Substitutions in a minibinder against SdhE

The target was FAD assembly factor SdhE from Pseudomonadota.

Target sequence: MTEPHPLNRLRWLCRRGMLELDAWLMRFLDVRYTELSADRQAVFADLLYQDDMDLFDWITGECVPPVEFEDMVEEIKTTRYPR

Starting minibinder: MDLSKLSLKELKELYREYRRKEFGDRAEQQRLYREEVKSEADFDRYIAKHDEKQAFLREISREILRKR

Co-folded model of the target and the binder:
Amino acid sequence: MTEPHPLNRLRWLCRRGMLELDAWLMRFLDVRYTELSADRQAVFADLLYQDDMDLFDWITGECVPPVEFEDMVEEIKTTRYPR
Amino acid sequence: MDLSKLSLKELKELYREYRRKEFGDRAEQQRLYREEVKSEADFDRYIAKHDEKQAFLREISREILRKR
Repeated sequence: MTEPHPLNRLRWLCRRGMLELDAWLMRFLDVRYTELSADRQAVFADLLYQDDMDLFDWITGECVPPVEFEDMVEEIKTTRYPR
Repeated sequence: MDLSKLSLKELKELYREYRRKEFGDRAEQQRLYREEVKSEADFDRYIAKHDEKQAFLREISREILRKR
């Protein structure tokens, strides 16, 4: 048996059942996550434990995220797939 | 159930209640994941089951997006 891919748990955590939220989170994981410092990776992991509706409201701009997540949410909102 | 008749607030409440009932909290989900997923094949099976259980959540979320 091969061990699961090291990012698989995070991929699972990104799958919330909200298509738009899932897309935002998985794009960030695919594009930016591995480039982050360990500290910033931990912030993303903490973010994934938050409530789905709160996350959605923060990313869409409906609500201001907690201060500890402000920078991370902004990065998620501005991440794009490379050309 | 006709989701189009629910308010945005009611849809969000329904989403949260259904998620809590079907999946439990994040800590419990994480514990179950660690117990069940030991290989890539386990991961594929777990994700497929996870996606099936989320079908109603996807319906609710689509309606939430329509009302925003």

All structures and effects on binding described here were computed, and none was measured.

Introducing H50Y into the binder left its predicted affinity for the target about unchanged. His50 had rested against target Trp12 and hydrogen-bonded to the backbone of target Arg15. Tyr50 lost that bond but packed against both residues, suggesting that another aromatic ring could serve here. The starting design remained the running best.

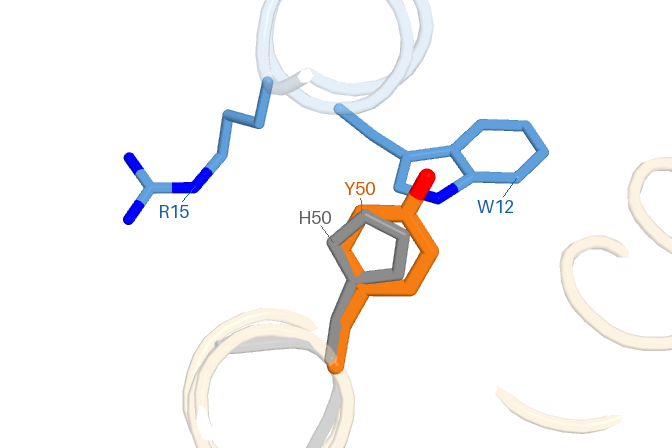
H50Y beside target Trp12 and Arg15, with the old side chain in gray, the new one in orange and target residues in blue. These views use one predicted model apiece and draw its polar contacts as dashes; a bond that most other predictions lack is treated as absent in the text.

In silico, the affinity of the E40R and F43G variant declined relative to the running best. In the binder's third helix, Glu40 had hydrogen-bonded to target Asn8 and the His5 backbone, while Phe43 lay against that same asparagine. The variant could not be placed reliably on the target, and the two effects could not be separated.

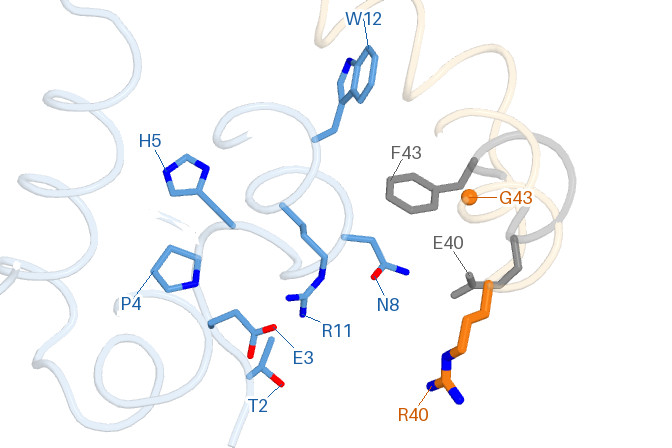
E40R and F43G with target residues including Pro4, His5 and Asn8.

As a variant of the running best, K38Y with R68H was predicted to be a weaker binder. Binder position 38, in a loop, only grazed the target before and after. The binder's terminal Arg68 had formed salt bridges with target Asp57 and Glu62 and a hydrogen bond to Thr60, whereas His68 merely packed against target Phe56 and Thr60. Losing those charge pairs was the likelier cause.

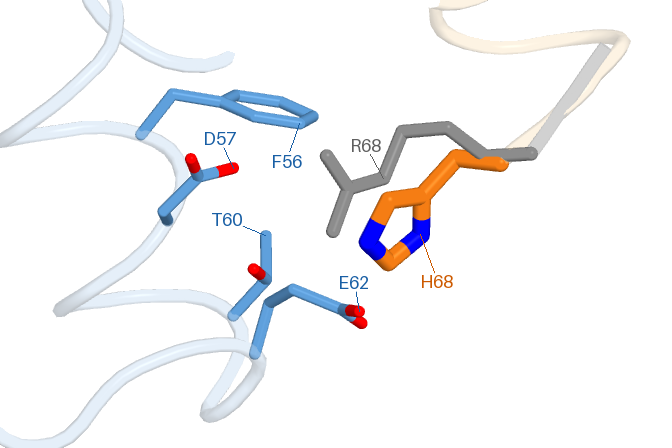
R68H with target Phe56, Asp57, Thr60 and Glu62.

Versus the running best, K12Y was modelled to bind about equally well. Lys12, in the binder's first helix, had touched target Met53 and formed a salt bridge with Asp57. Tyr12 packed against both and hydrogen-bonded to the aspartate, apparently a fair exchange. It was not carried forward.

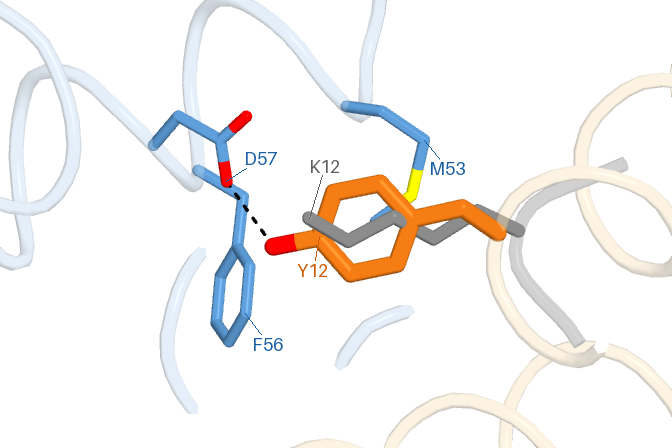
K12Y with target Met53, Phe56 and Asp57.

The F43K and R62K variant, set against the running best, was a weaker binder in the prediction, with no dependable placement. Binder Arg62 had made no steady target contact, so suspicion fell on replacing the Phe43 ring, which lay against target Asn8, with a flexible, charged chain.

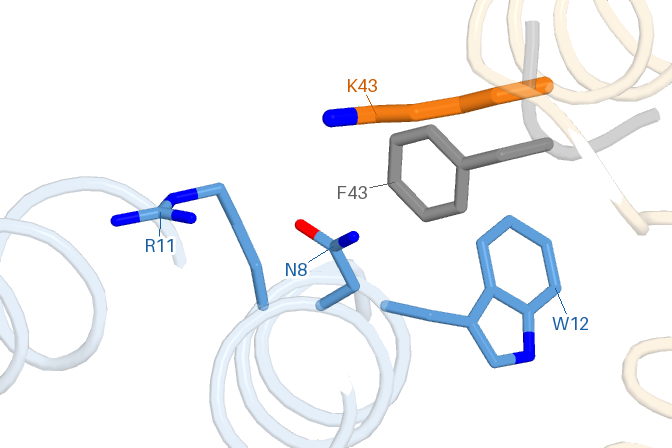
F43K with target Asn8, Arg11 and Trp12.

With Y33R, the binder's predicted hold on the target loosened. Tyr33, in the second helix, had packed against target Arg9 and Trp12. The new arrangement was uncertain, but an arginine here would remove the ring and might repel target Arg9.

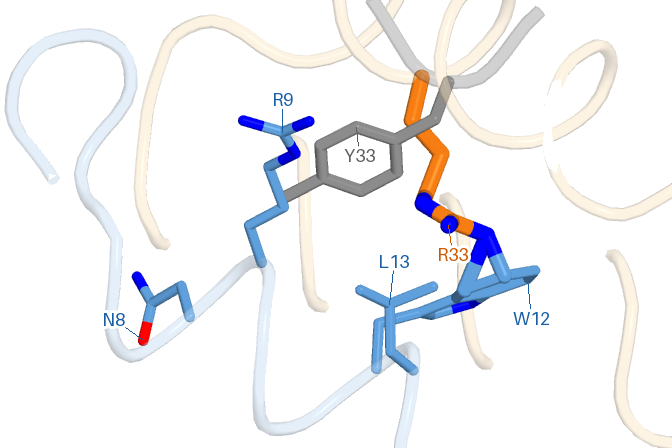
Y33R with target Asn8, Arg9, Trp12 and Leu13.

Introducing Y33L into the binder decreased its computed affinity. Again the complex was poorly defined. Since leucine is uncharged, repulsion could not explain both results at this position. More probably, target Arg9 and Trp12 favored the broad, flat face of tyrosine.

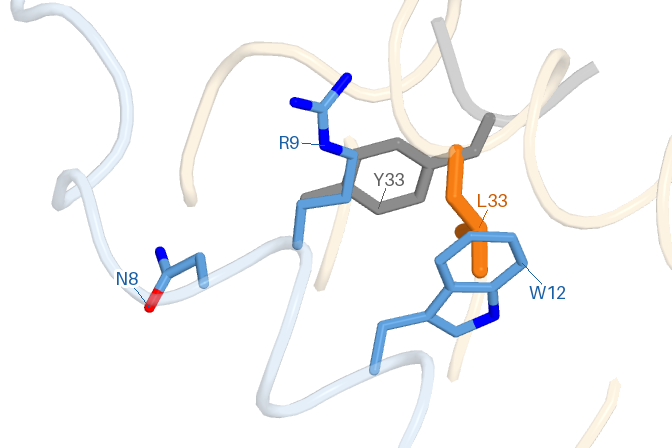
Y33L overlaid on the earlier design's pose, with target Asn8, Arg9 and Trp12.

For the Y15E and Y33M variant, computed affinity fell far below that of the running best, and no trustworthy binding mode emerged. Binder Tyr15 had packed against target Met18, Asp52 and Met53, hydrogen-bonding to Asp52 and the target's Arg16 backbone. Glutamate there could repel the aspartate, although the simultaneous loss of binder Tyr33 probably contributed too.

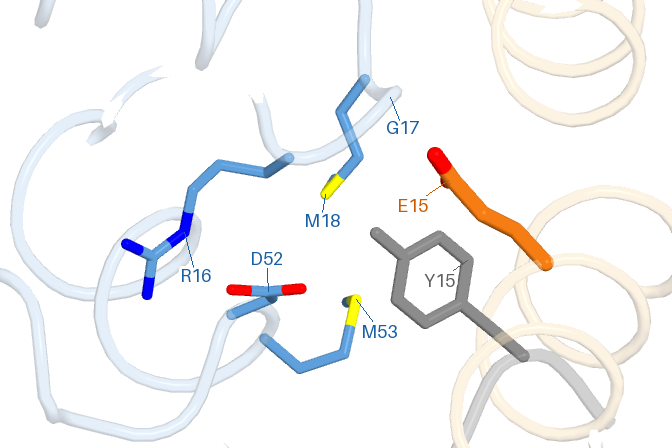
Y15E with target Arg16, Gly17, Met18, Asp52 and Met53.

As a variant of the running best, R26H with E40Y was expected to bind more weakly. Binder Arg26 had touched target Tyr49 and paired with Asp52, despite lying near the like charge of target Arg16. Giving up that salt bridge or the hydrogen bonds of binder Glu40 may have mattered, but the variant's contacts were too uncertain to tell.

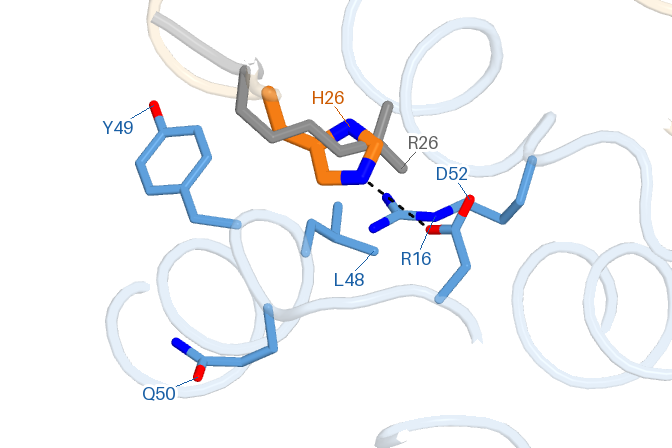
R26H with target residues including Arg16, Tyr49 and Asp52.

Versus the running best, Y15K with E40T was predicted to bind worse and could not be positioned with confidence. Lysine might complement target Asp52, but would hardly reproduce the packing of binder Tyr15. Shortening binder Glu40 was another possible cost.

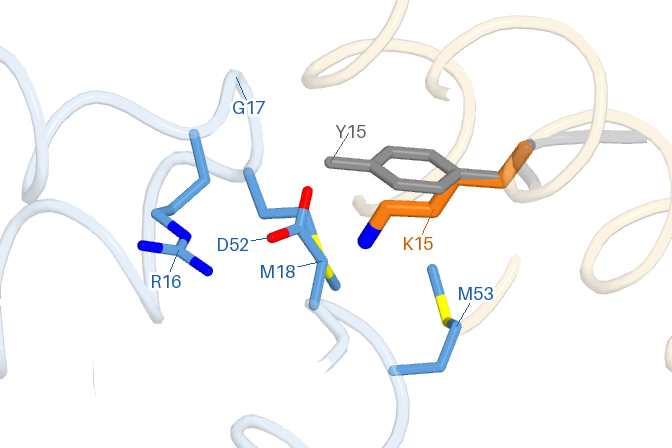
Y15K overlaid on the earlier design's pose, with target residues including Met18, Asp52 and Met53.

The R26Y and Q54K variant, set against the running best, was a stronger predicted binder. Tyr26 gave up the salt bridge to target Asp52 but packed against target Leu13, Arg16 and Tyr49, hydrogen-bonding to both Arg16 and Asp52. A neutral ring plausibly suited this mixed-charge patch better than arginine. In the third helix, Lys54 kept the glutamine's bond to the target Arg15 backbone, lost the one to Arg16 and reached Trp12. Neither substitution was tested alone, and both were carried forward.

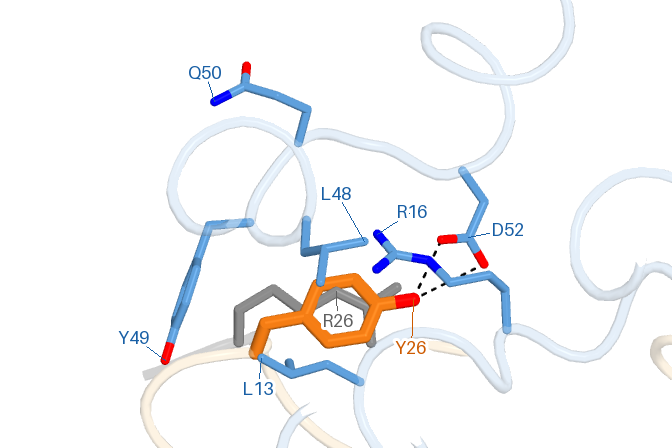
R26Y with target residues including Leu13, Arg16, Tyr49 and Asp52.

With D51K and I64L, the modelled hold on the target loosened greatly, leaving no reliable pose. Binder Asp51 had formed a salt bridge with target Arg15, and binder Ile64 had touched target Met53. Reversing the charge facing an arginine seemed more damaging than exchanging similar hydrophobic residues, though neither change was isolated.

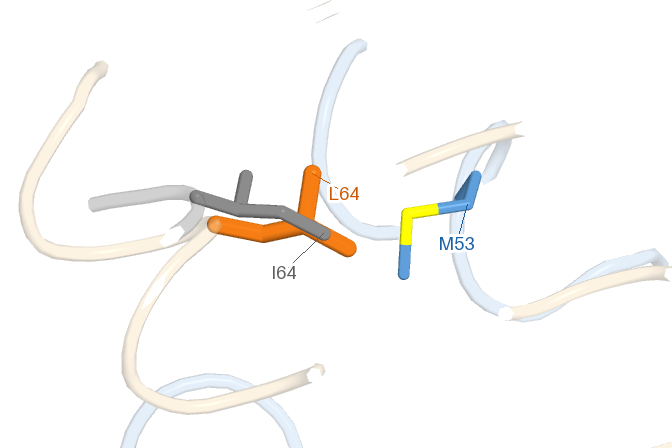
I64L overlaid on the earlier design's pose, with target Met53.

Introducing H50I into the binder lowered its predicted affinity. His50 had packed against target Trp12, whereas Ile50 found no lasting contact. Together with the earlier tolerance of tyrosine, this suggested that a flat ring reached the tryptophan better than a branched aliphatic chain.

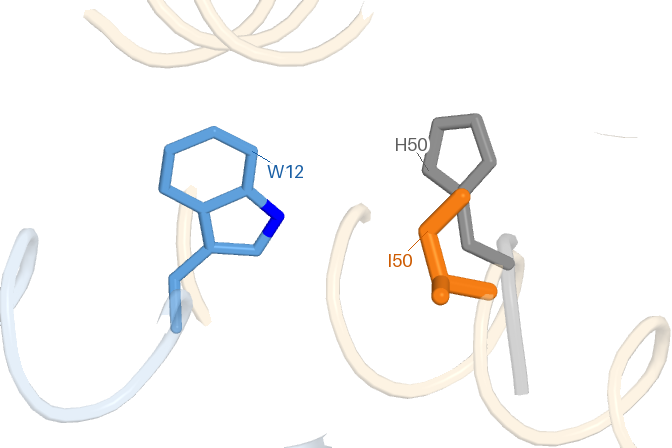
H50I with target Trp12.

In silico, the affinity of the A27K and R34D variant improved over the running best. In the binder's second helix, Arg34 had held a positive charge next to target Arg9, and Asp34 turned that likely repulsion into a salt bridge. Lys27 packed against target Tyr49, which alanine had scarcely reached. Either could have helped, and both joined the running best.

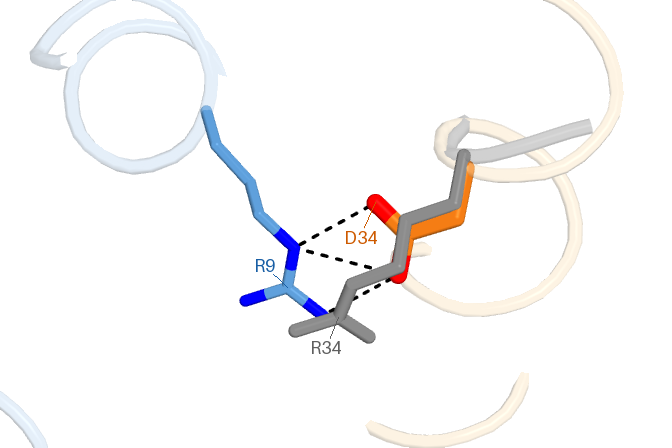
R34D with target Arg9.

As a variant of the running best, Y26M with Q30D was computed to be a weaker binder. Of the tyrosine's contacts, Met26 retained only target Tyr49, having no hydroxyl to offer target Arg16 and Asp52. Binder Asp30 gained a salt bridge with target Arg9 but lost the glutamine's packing and its hydrogen bonds to target Trp12 and the Arg9 backbone. The new charge pair apparently did not cover the combined losses.

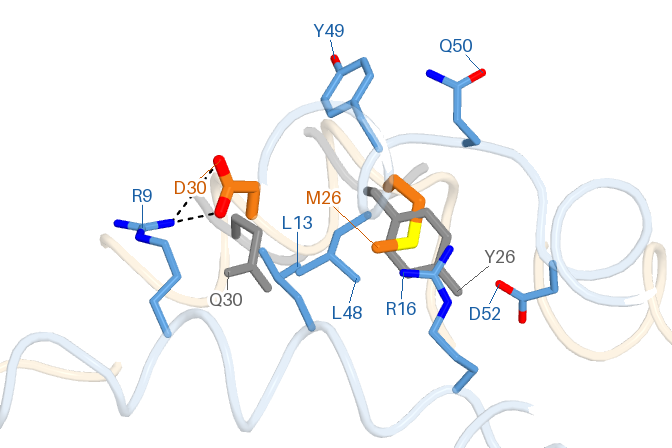
Y26M and Q30D with target residues including Arg9, Leu13, Arg16, Tyr49 and Asp52.

Versus the running best, K12E with Y15K was predicted to bind far worse. Glu12 lost the lysine's contact with target Met53. Lys15 formed salt bridges with target Asp51 and Asp52, but the tyrosine's packing against target Met18 and Met53 disappeared and the binder shifted. Charge pairing seemed a poor replacement for a fitted ring, although placing Glu12 near an acidic surface may also have hurt.

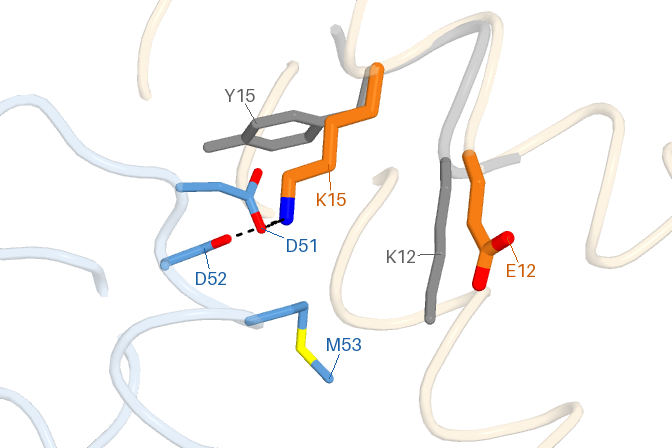
Y15K and K12E, with the old binder overlaid on the new pose beside target Asp51, Asp52 and Met53.

The S39D variant, set against the running best, was a roughly equivalent binder in the prediction. Ser39, in a binder loop, had touched target Met1, while Asp39 made no consistent contact. That peripheral interaction appeared to matter little, and serine was retained.

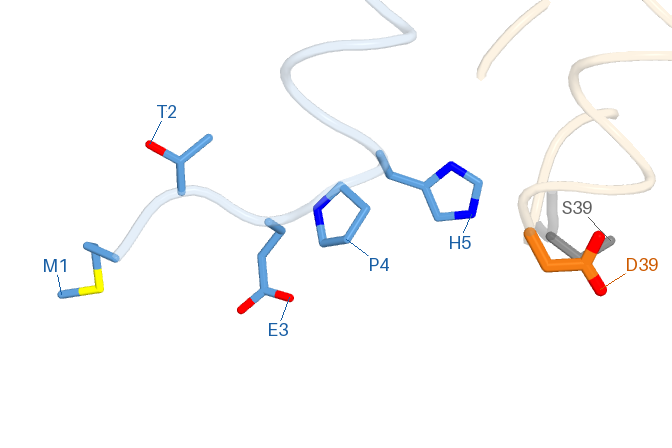
S39D with target Met1 through His5.

With K54Y, the binder's predicted hold on the target tightened greatly. Lys54 had touched target Trp12 and Arg16 and hydrogen-bonded to the Arg15 backbone. Tyr54 gave up that bond but lay across target Trp12, Arg15, Arg16 and Gly17, while binder Arg19 gained a bond to the same Arg15 backbone. The ring's broader packing probably drove the gain, and the substitution was carried forward.

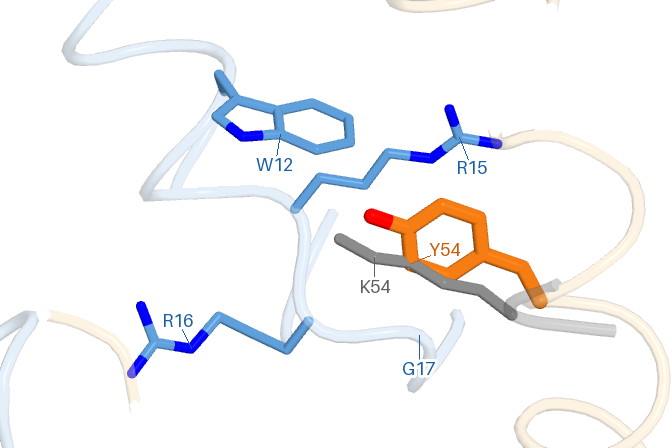
K54Y with target Trp12, Arg15, Arg16 and Gly17.

Introducing R19D into the binder sharply decreased its predicted affinity. Arg19, in the first helix, had hydrogen-bonded to the backbone of target Arg15 and Arg16 and formed a salt bridge with target Asp52. The short Asp19 lost all of these and set a negative charge near that aspartate, probably replacing attraction with repulsion.

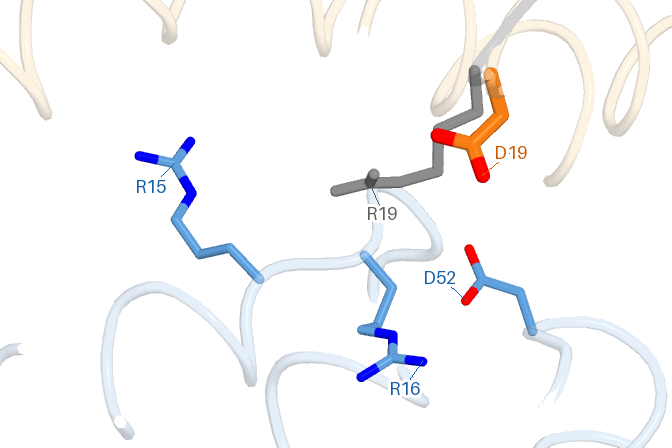
R19D with target Arg15, Arg16 and Asp52.

The best design overall carried R26Y, A27K, R34D and Q54Y, the last reached by way of lysine. It was predicted to bind far better than the starting design, with a confidently modelled interface.

Final sequence: MDLSKLSLKELKELYREYRRKEFGDYKEQQRLYDEEVKSEADFDRYIAKHDEKYAFLREISREILRKR

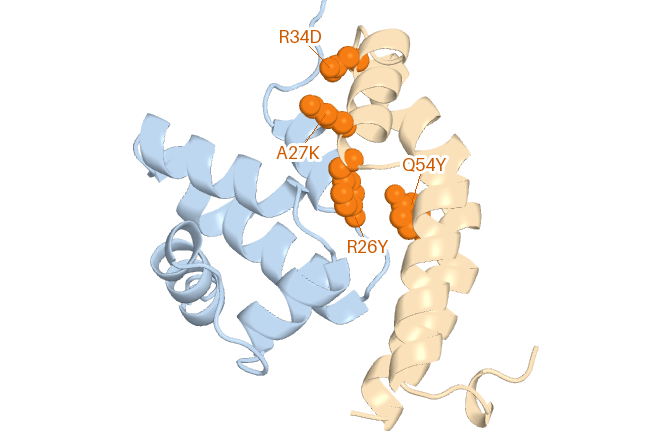
The final complex, with the target in pale blue, the binder in pale orange and side chains that differ from the start as orange spheres.

Taken together, the predictions favored aromatic binder side chains around target Trp12 and the neighboring Arg15 to Met18 loop. The clearest cases were tyrosine at binder positions 54 and 33, and histidine or tyrosine at 50. Binder Tyr15 and Tyr26 combined packing with hydrogen bonds to target Arg16 and Asp52, and binder Phe43 covered target Asn8, although the evidence for these came only from paired substitutions.

Around those rings, the predictions favored complementary charge, above all binder Arg19 facing target Asp52. Paired substitutions also supported binder Arg68 facing target Asp57 and Glu62, and binder Asp34 and Asp51 facing target Arg9 and Arg15, respectively, along with binder Lys27 reaching target Tyr49. Binder position 12 accepted tyrosine and position 39 accepted aspartate. The changes to avoid were placing like charges together, shortening arginines that reached acidic partners, and trading well-packed rings for aliphatic or charged chains, even when a new salt bridge came with the trade.